# Substitutions at a nanobody interface with an ArnR1-like protein

The target is an ArnR1-like winged helix-turn-helix domain-containing protein from Archaeoglobales.

Target sequence: MPRKKEGLFDYLDEANVWILKNLKNKKLIYTELMKNSLVSSGAFSTRINQLINLRLVKVEYDQEKRRPFYSLTDTGKRILELLEEIERVHRKVGLGEYRELKEMEKDLKDIM

Starting nanobody, with both chains numbered sequentially: EVQLVESGGGLVQAGGSLRLSCVASGINIKDHPMAWYRQPPGNERDWVATIIGTYPLYADSVKGRFTVSRDNAKNTLYLQMNSLEPEDTATYYCWDEQNEIWGQGTLVTVSS

This is the structural model for those sequences.
């Protein structure tokens, strides 16, 4: 039997992280966020529900624009910052601009 | 043909209850963000409630009295309206935010 998805890391795939990135420092209406997603409209609705249930995304009604808007929660902002830091750390260790992949792997083994 | 058709409106005394239905045809509204709006006589259309998946949001004026829900198997959105007040008198409209489609409305009249 395949393992059920129940933890945070089961939901931090490329598409969900892209949704979080699109909400960095801004709020968007549903169709704007959906248009910029990496998935079909049906898959997007499932994913946005997951992110809301995980309390990484919130929805608030904007009285001036008279529509619900999607934005990151404080937790969502913090998670995204940490994910971006993980990416930066990996980029510095694994960047090919200084060495081939084989040399990079050798260097990592020497440190470990 | 894509349609949203509201029903369940009518005349009700203050303190009473009504349940509105919005049946979608020609599209599947499963997990779409759906909303109820209302237009009081002589006024602009005001937001009442939104449901994203199963996560609801309410305008302050209806919070605690109205409940939005959906039945995906019946492709139907509901609005349960309790403790109705004369100020709730309006034409109530269903809105599919994903497809940006309005229903034709159902009139609710609340008498003193």
């Amino acid at each position: 039997m395949p393992r059920k998805k129940e933890g945070l890391f089961d939901y931090l795939d490329e598409a969900n992280v892209w949704i979080l990135k699109n909400l960095k420092n801004k709020k968007l209406i549903y169709t704007e966020l959906m248009k910029n997603s990496l998935v079909s409209s049906g898959a997007f609705s499932t994913r946005i529900n997951q992110l809301i249930n995980l309390r990484l995304v919130k929805v608030e009604y904007d009285q001036e624009k008279r529509r619900p808007f999607y934005s990151l929660t404080d937790t969502g902002k913090r998670i995204l910052e940490l994910l971006e830091e993980i990416e930066r750390v990996h980029r510095k260790v694994g960047l090919g601009e200084y060495r081939e992949l084989k040399e990079m792997e050798k260097d990592l083994k020497d440190i470990m | 043909e894509v349609q949203l058709v509201e029903s369940g409106g009518g005349l009700v005394q203050a303190g009473g209850s009504l349940r509105l239905s919005c049946v979608a045809s020609g599209i599947n509204i499963k997990d779409h963000p759906m909303a109820w709006y209302r237009q009081p006589p002589g006024n602009e259309r005001d937001w009442v409630a939104t449901i994203i998946g199963t996560y609801p949001l309410y305008a302050d004026s209806v919070k605690g009295r109205f409940t939005v829900s959906r039945d995906n198997a019946k492709n139907t959105l509901y609005l349960q309206m309790n403790s109705l007040e004369p100020e709730d008198t309006a034409t109530y409209y269903c809105w599919d935010e994903q497809n940006e489609i309005w229903g034709q409305g159902t009139l609710v009249t609340v008498s003193s």

All structures and binding outcomes here are computed predictions, not measurements.

## The loops facing target Tyr30 and Asn49

In predicted binding, the D31Y+E97Y variant falls far short of the reference, meaning the best design so far, here the starting nanobody. Binder Asp31 originally grazes target Ser45 and Asn49, while Glu97 rests against target Tyr30 and forms a salt bridge with Arg67. Tyrosine cannot supply that charge, but the variant has no reliable pose to confirm this explanation.

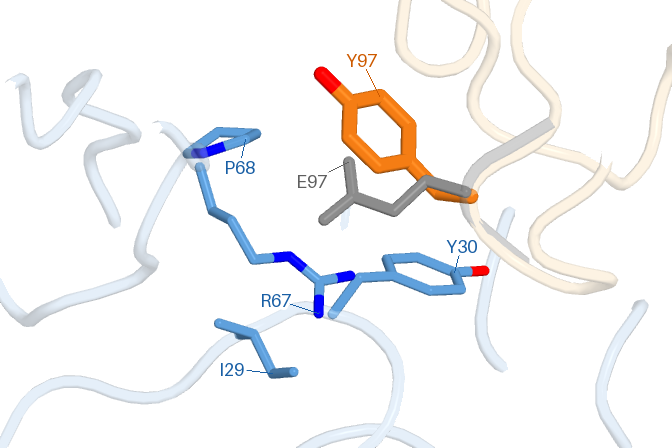
E97Y is shown near target Ile29, Tyr30, Arg67 and Pro68, with the old side chain gray, the new one orange and target residues blue. Throughout, dashed lines are the polar contacts of just the one model drawn; some don't hold up in repeat predictions, and the text doesn't count them.

Predicted binding strength for G53I is higher than for the reference, and the substitution is kept. In CDR2, a backbone hydrogen bond from glycine to target Asn49 gives way to isoleucine packing against target Ser45 and Asn49. The added side chain probably covers helix surface that glycine leaves exposed. Elsewhere, framework Asp46 gains contacts with target Tyr61 and Arg66, while binder Glu100 loses its salt bridge to Arg67.

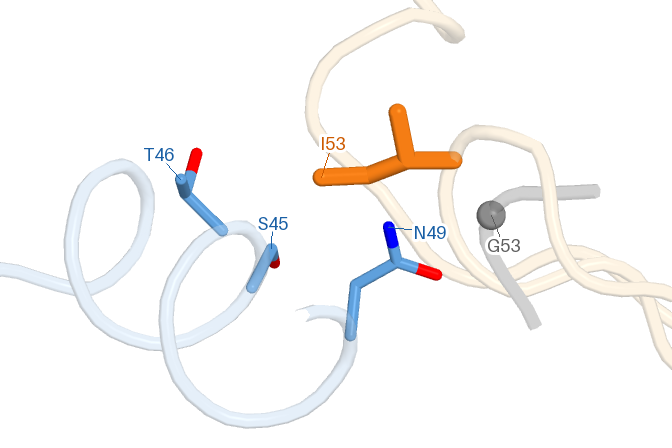
G53I is shown beside target Ser45, Thr46 and Asn49.

When T50M+I53L is modeled, it appears to impair binding. Binder Met50 lies against target Pro68, which threonine hardly reaches, but Leu53 keeps only the Asn49 contact and loses target Ser45. Leucine branches farther from the backbone than isoleucine and may fit this helix less well, although the methionine could also be responsible.

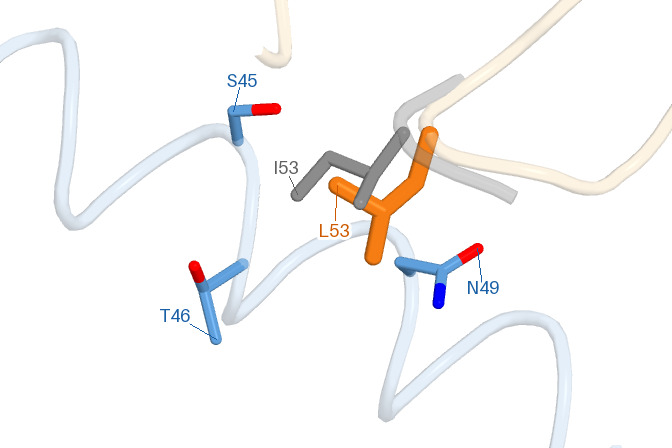
I53L is shown with target Ser45, Thr46 and Asn49.

In this binder, P33S+I52V reduces predicted binding. Serine preserves the contact that CDR1 Pro33 makes with target Tyr30. Binder Ile52 reaches target Asn49 and Tyr70, whereas the shorter valine reaches only Asn49, and binder Glu97 loses its salt bridge to target Arg67. Reduced packing is a plausible cause, but neither substitution is tested alone.

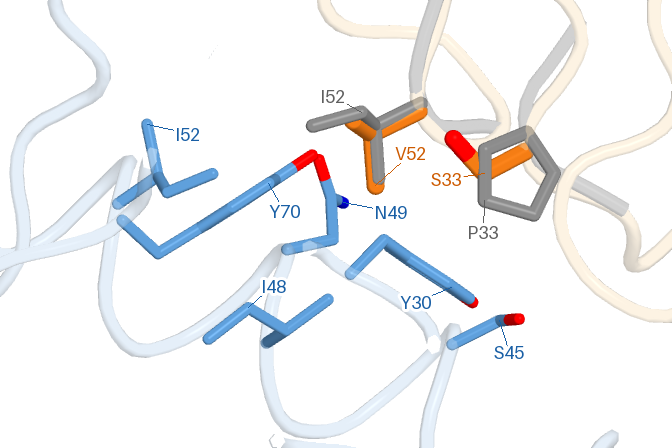
I52V and P33S are shown among target residues including Tyr30, Asn49 and Tyr70.

## CDR2 and the CDR3 edge near target Thr31

Versus the reference, T54W+E100F is predicted to bind far worse, and the model cannot place it reliably. In the reference, binder Thr54 brushes target Asn49, and Glu100 both packs against and hydrogen-bonds to target Thr31. Phenylalanine cannot make that side-chain bond, and either aromatic ring might be too bulky for its site.

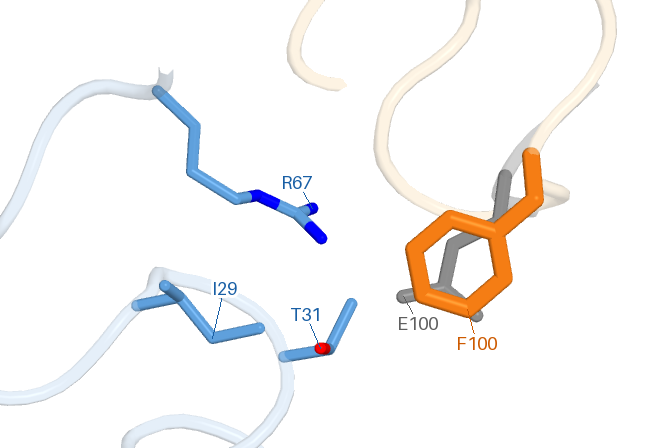
E100F is shown near target Ile29, Thr31 and Arg67.

The E100Q variant underperforms the reference in computed binding. Glutamine is about the size of glutamate but uncharged, and it loses the hydrogen bond and most of the contact with target Thr31. Binder Ile53 also slips off target Asn49. This single substitution suggests that the carboxylate matters, perhaps because target Lys35 and Arg67 make the area positive.

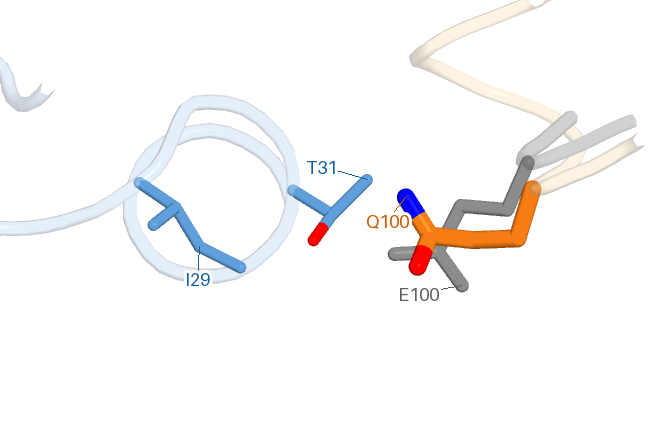
E100Q is shown beside target Ile29 and Thr31.

Modeled binding strength for T54G seems lower than for the reference. The light contact between binder Thr54 and target Asn49 disappears, and glycine finds no lasting partner. So small a contact hardly explains the result; glycine may also make CDR2 too flexible.

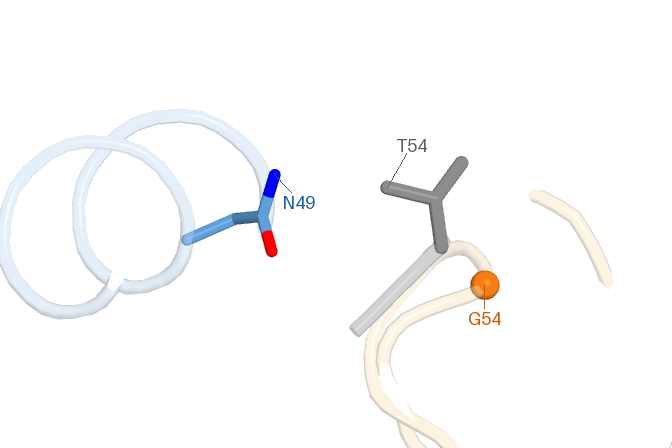
T54G is shown next to target Asn49.

The next variant modeled is Y55S+E97T, and it appears to impair binding severely, leaving no dependable pose. In the reference, binder Tyr55 lies against target Ile52, and binder Glu97 meets target Tyr30 and Arg67. The substitutions remove an aromatic surface and a negative charge together, so either loss could account for the drop.

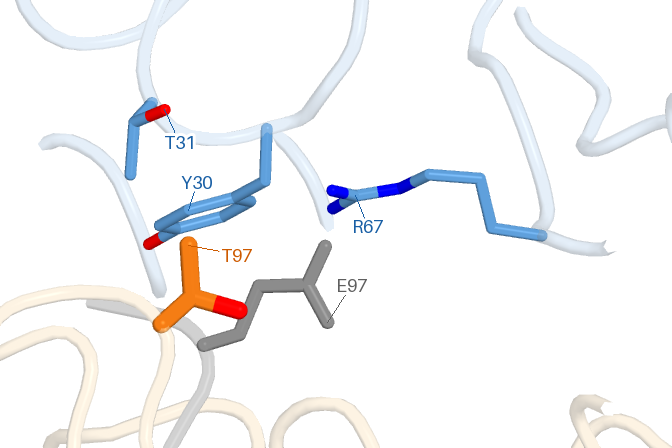
E97T, laid onto the reference pose, is shown with target Tyr30, Thr31 and Arg67.

## CDR1 and CDR3 around target Tyr30 and Ser41

In this binder, P33S+Q98N boosts predicted binding, and both substitutions join the reference. Ser33 retains the contact with target Tyr30. Binder Gln98 touches target Met34 and hydrogen-bonds to Ser41; Asn98 packs against target Tyr30, Met34 and Ser41 and hydrogen-bonds to Tyr30, Ser45 and the Ser41 backbone. The shorter amide seems well placed among these hydroxyl groups, though its effect is not isolated. Binder Ile52 also gains packing against target Ser45 and Ile48, while Glu97 loses its salt bridge.

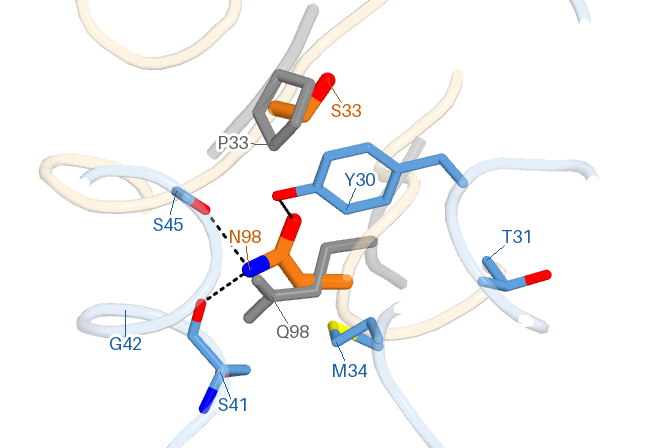
Q98N and P33S are shown with target residues including Tyr30, Met34, Ser41 and Ser45.

Versus the reference, S33P+N98R is expected to bind far worse. The restored proline still meets target Tyr30. Binder Arg98 lies against target Tyr30, Met34 and Ser41 but makes none of asparagine's hydrogen bonds, and framework packing against target Tyr61, Arg66 and Arg67 is reduced. Packing alone may be insufficient at position 98, though proline could contribute to the loss.

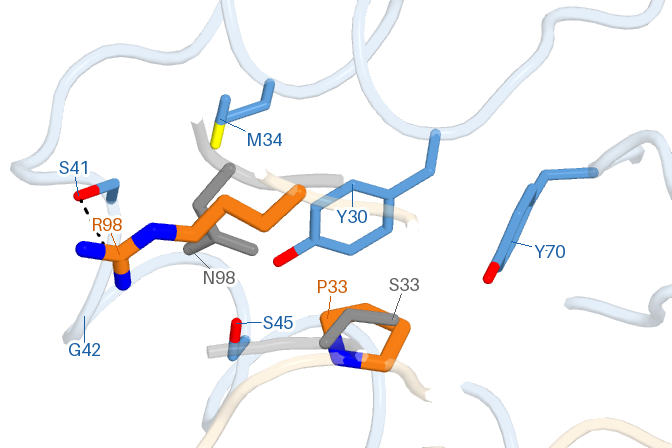
N98R and S33P are shown near target Tyr30, Met34, Ser41 and Ser45.

The D31S+S33Y variant greatly underperforms the reference in predicted binding. Binder Asp31 had touched target Gly42 and bonded through its backbone to Ser45, with Ser33 against target Tyr30. A tyrosine might crowd that space, but no trustworthy structure emerges to show it.

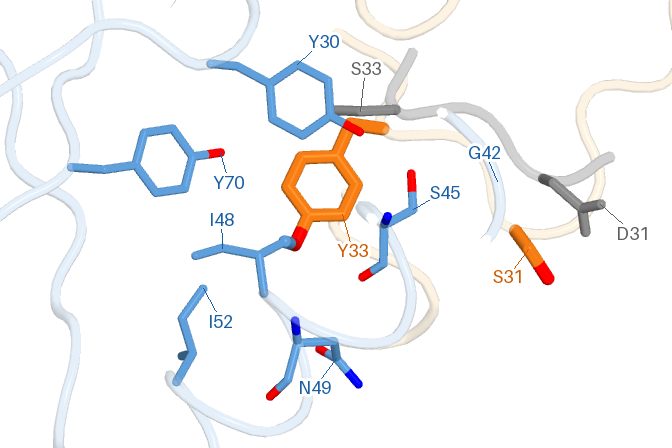
S33Y and D31S are shown near target Tyr30, Gly42, Ser45 and Tyr70.

Computed binding strength for S33F+E100N is far lower than for the reference, and the pose is again uncertain. Another ring replaces the small serine beside target Tyr30, while asparagine removes the charge that binder Glu100 now pairs with target Lys35. Crowding and the missing salt bridge are both plausible causes.

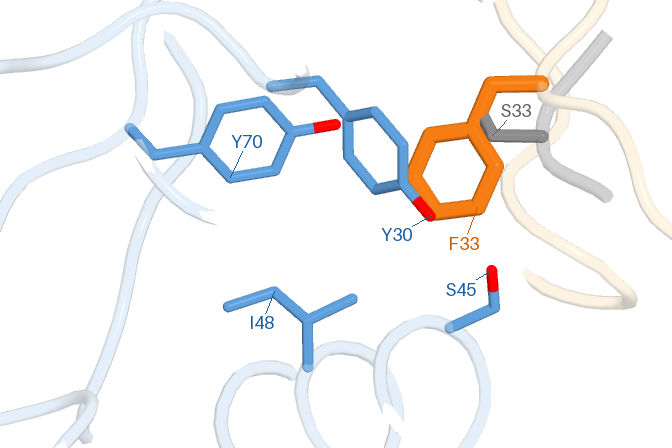
S33F is shown with target Tyr30, Ser45, Ile48 and Tyr70.

## CDR2 and its neighboring loops along the target helices and strands

Modeling L57V+E100L suggests that it impairs binding. Binder Val57 keeps leucine's contact with target Val59. Leu100 still touches target Thr31 but cannot form the salt bridge to Lys35, and binder Ile52 loses its packing against target Ser45 and Ile48. The result agrees with a preference for glutamate at position 100, without excluding a cost from valine.

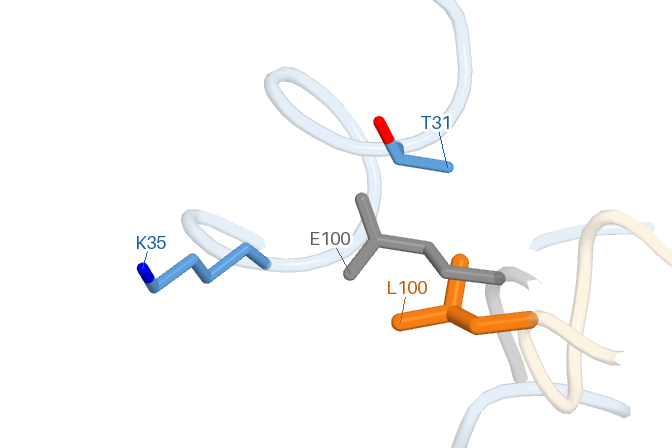
E100L is shown beside target Thr31 and Lys35.

In this binder, Y55V+P56L raises predicted binding, and the pair is carried forward. Val55 keeps tyrosine's contact with target Ile52 and adds packing and a backbone hydrogen bond to target Asn49. Neither proline nor leucine at position 56 holds a steady target contact. Binder Ile53 gains packing and Thr54 gains hydrogen bonds with Asn49, while binder Ile52 releases it. Together, the substitutions appear to reseat CDR2 on the helix.

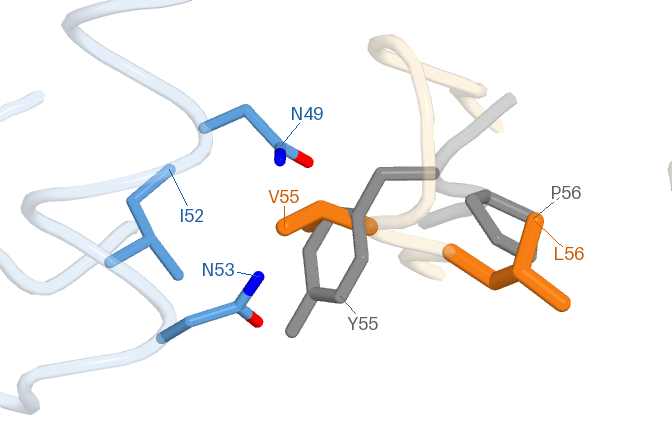
Y55V and P56L are shown with target Asn49, Ile52 and Asn53.

Versus the reference, I53M+T54L binds worse in the model. Met53 retains target Ser45 and Asn49 but loses isoleucine's contact with Thr46. Binder Thr54 had hydrogen-bonded to target Asn49 and Asn53, whereas leucine, lacking a hydroxyl, only skims Asn49. Binder Asn98 also loses its bond to target Ser45, so both packing and polar losses may contribute.

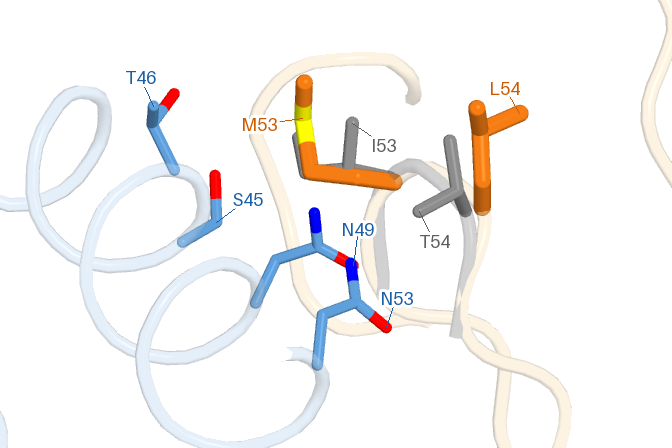
I53M and T54L are shown beside target Ser45, Thr46, Asn49 and Asn53.

The D31P+S33R variant trails the reference by a wide margin in predicted binding and has no well-defined pose. Proline could distort the backbone through which binder Asp31 bonds to target Ser45. Arginine brings bulk and charge to the site where binder Ser33 meets target Tyr30, which could be equally disruptive.

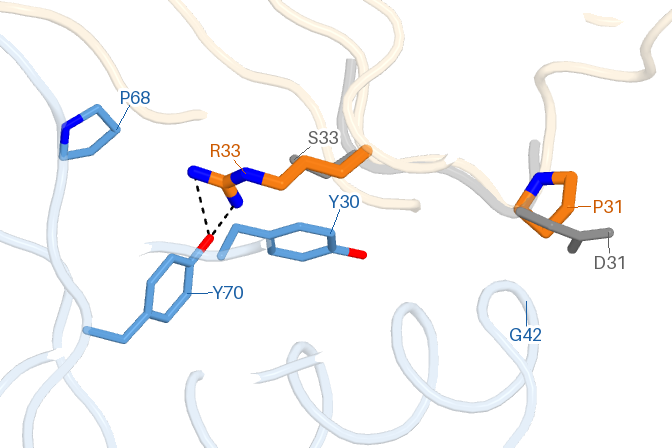
S33R and D31P are shown near target Tyr30, Gly42, Pro68 and Tyr70.

Expected binding strength for I52T+L57R is much lower than for the reference, with no reliable placement on the target. In the reference, binder Ile52 nestles among target Tyr30, Ser45, Ile48 and Tyr70, and Leu57 rests on target Val59. A smaller polar residue and a charged one probably suit these largely nonpolar contacts poorly.

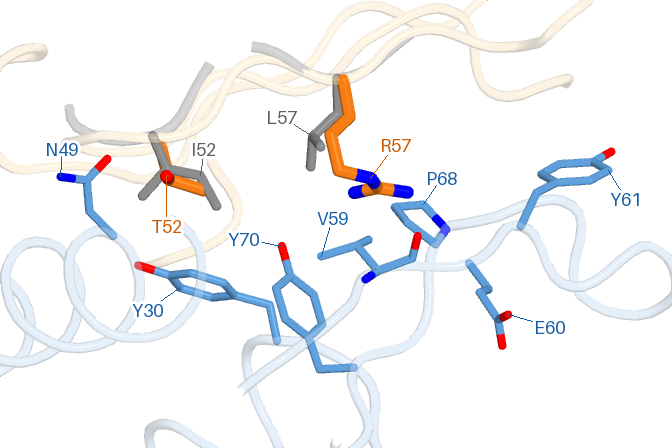
I52T and L57R, laid onto the reference pose, are shown near target Tyr30, Val59, Tyr61 and Tyr70.

When S33L+N98S is modeled, it appears to weaken binding. Leu33 maintains the contact with target Tyr30. Ser98 only grazes target Tyr30 and Met34, and asparagine's hydrogen bonds to Tyr30, Ser41 and Ser45 are gone. Serine is probably too short to span these partners, although leucine's share of the effect is unknown.

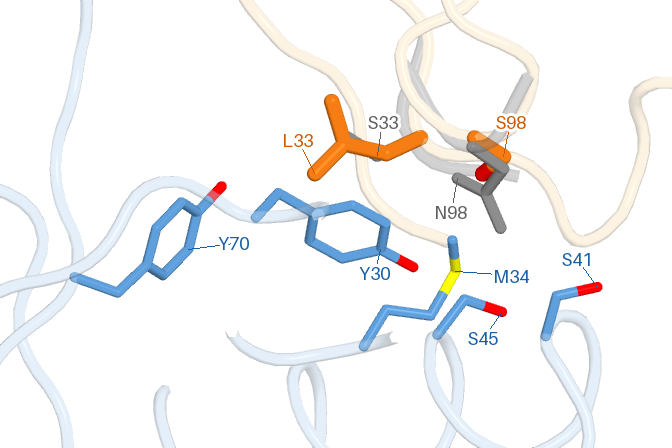
N98S and S33L are shown with target Tyr30, Met34, Ser41, Ser45 and Tyr70.

## The complete interface

The best design overall carries P33S+G53I+Y55V+P56L+Q98N. Its interface is modeled with confidence, and it is predicted to bind far better than the starting nanobody.

Final sequence: EVQLVESGGGLVQAGGSLRLSCVASGINIKDHSMAWYRQPPGNERDWVATIIITVLLYADSVKGRFTVSRDNAKNTLYLQMNSLEPEDTATYYCWDENNEIWGQGTLVTVSS

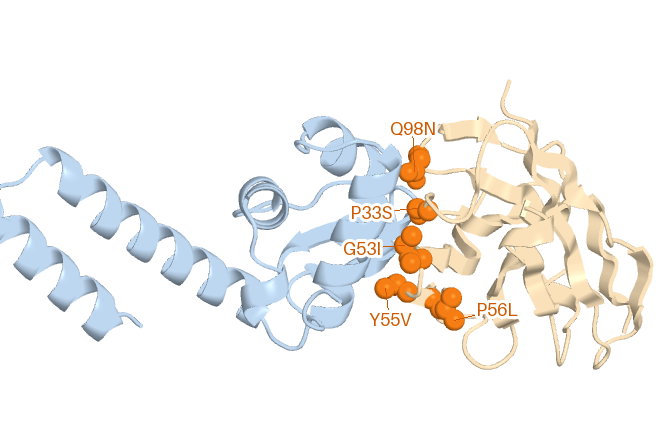
The final complex is shown with the target pale blue, the binder pale orange and side chains that differ from the start as orange spheres.

The predictions favor a CDR2 that follows the target helix from Ser45 to Asn53 with compact, branched side chains: isoleucine at binder positions 52 and 53, a hydrogen-bonding threonine at 54 and valine at 55, accompanied by Leu56. Binder Leu57 supplies a nonpolar partner for target Val59. Among the gains, only Ile53 is established by a single substitution.

Around target Tyr30, the favored combination is a small Ser33 with Asn98, whose amide can link target Tyr30, Ser41 and Ser45. Acidic binder residues complement the target's positive charges, with Glu97 at Arg67 and Glu100 at Lys35 and nearby Thr31. The unvaried framework also takes part: Glu44 and Asp46 pair with target Arg66, Tyr37 meets target Arg67, and Trp47 covers target Tyr61 and Pro68.

The predictions disfavor removing the charge at binder position 100 or placing glycine at 54. On the weaker evidence of paired substitutions, they also argue against aromatic residues or arginine at 33, replacing Asp31 or Glu97, arginine or serine at 98, and polar or shortened side chains at 52 and 57.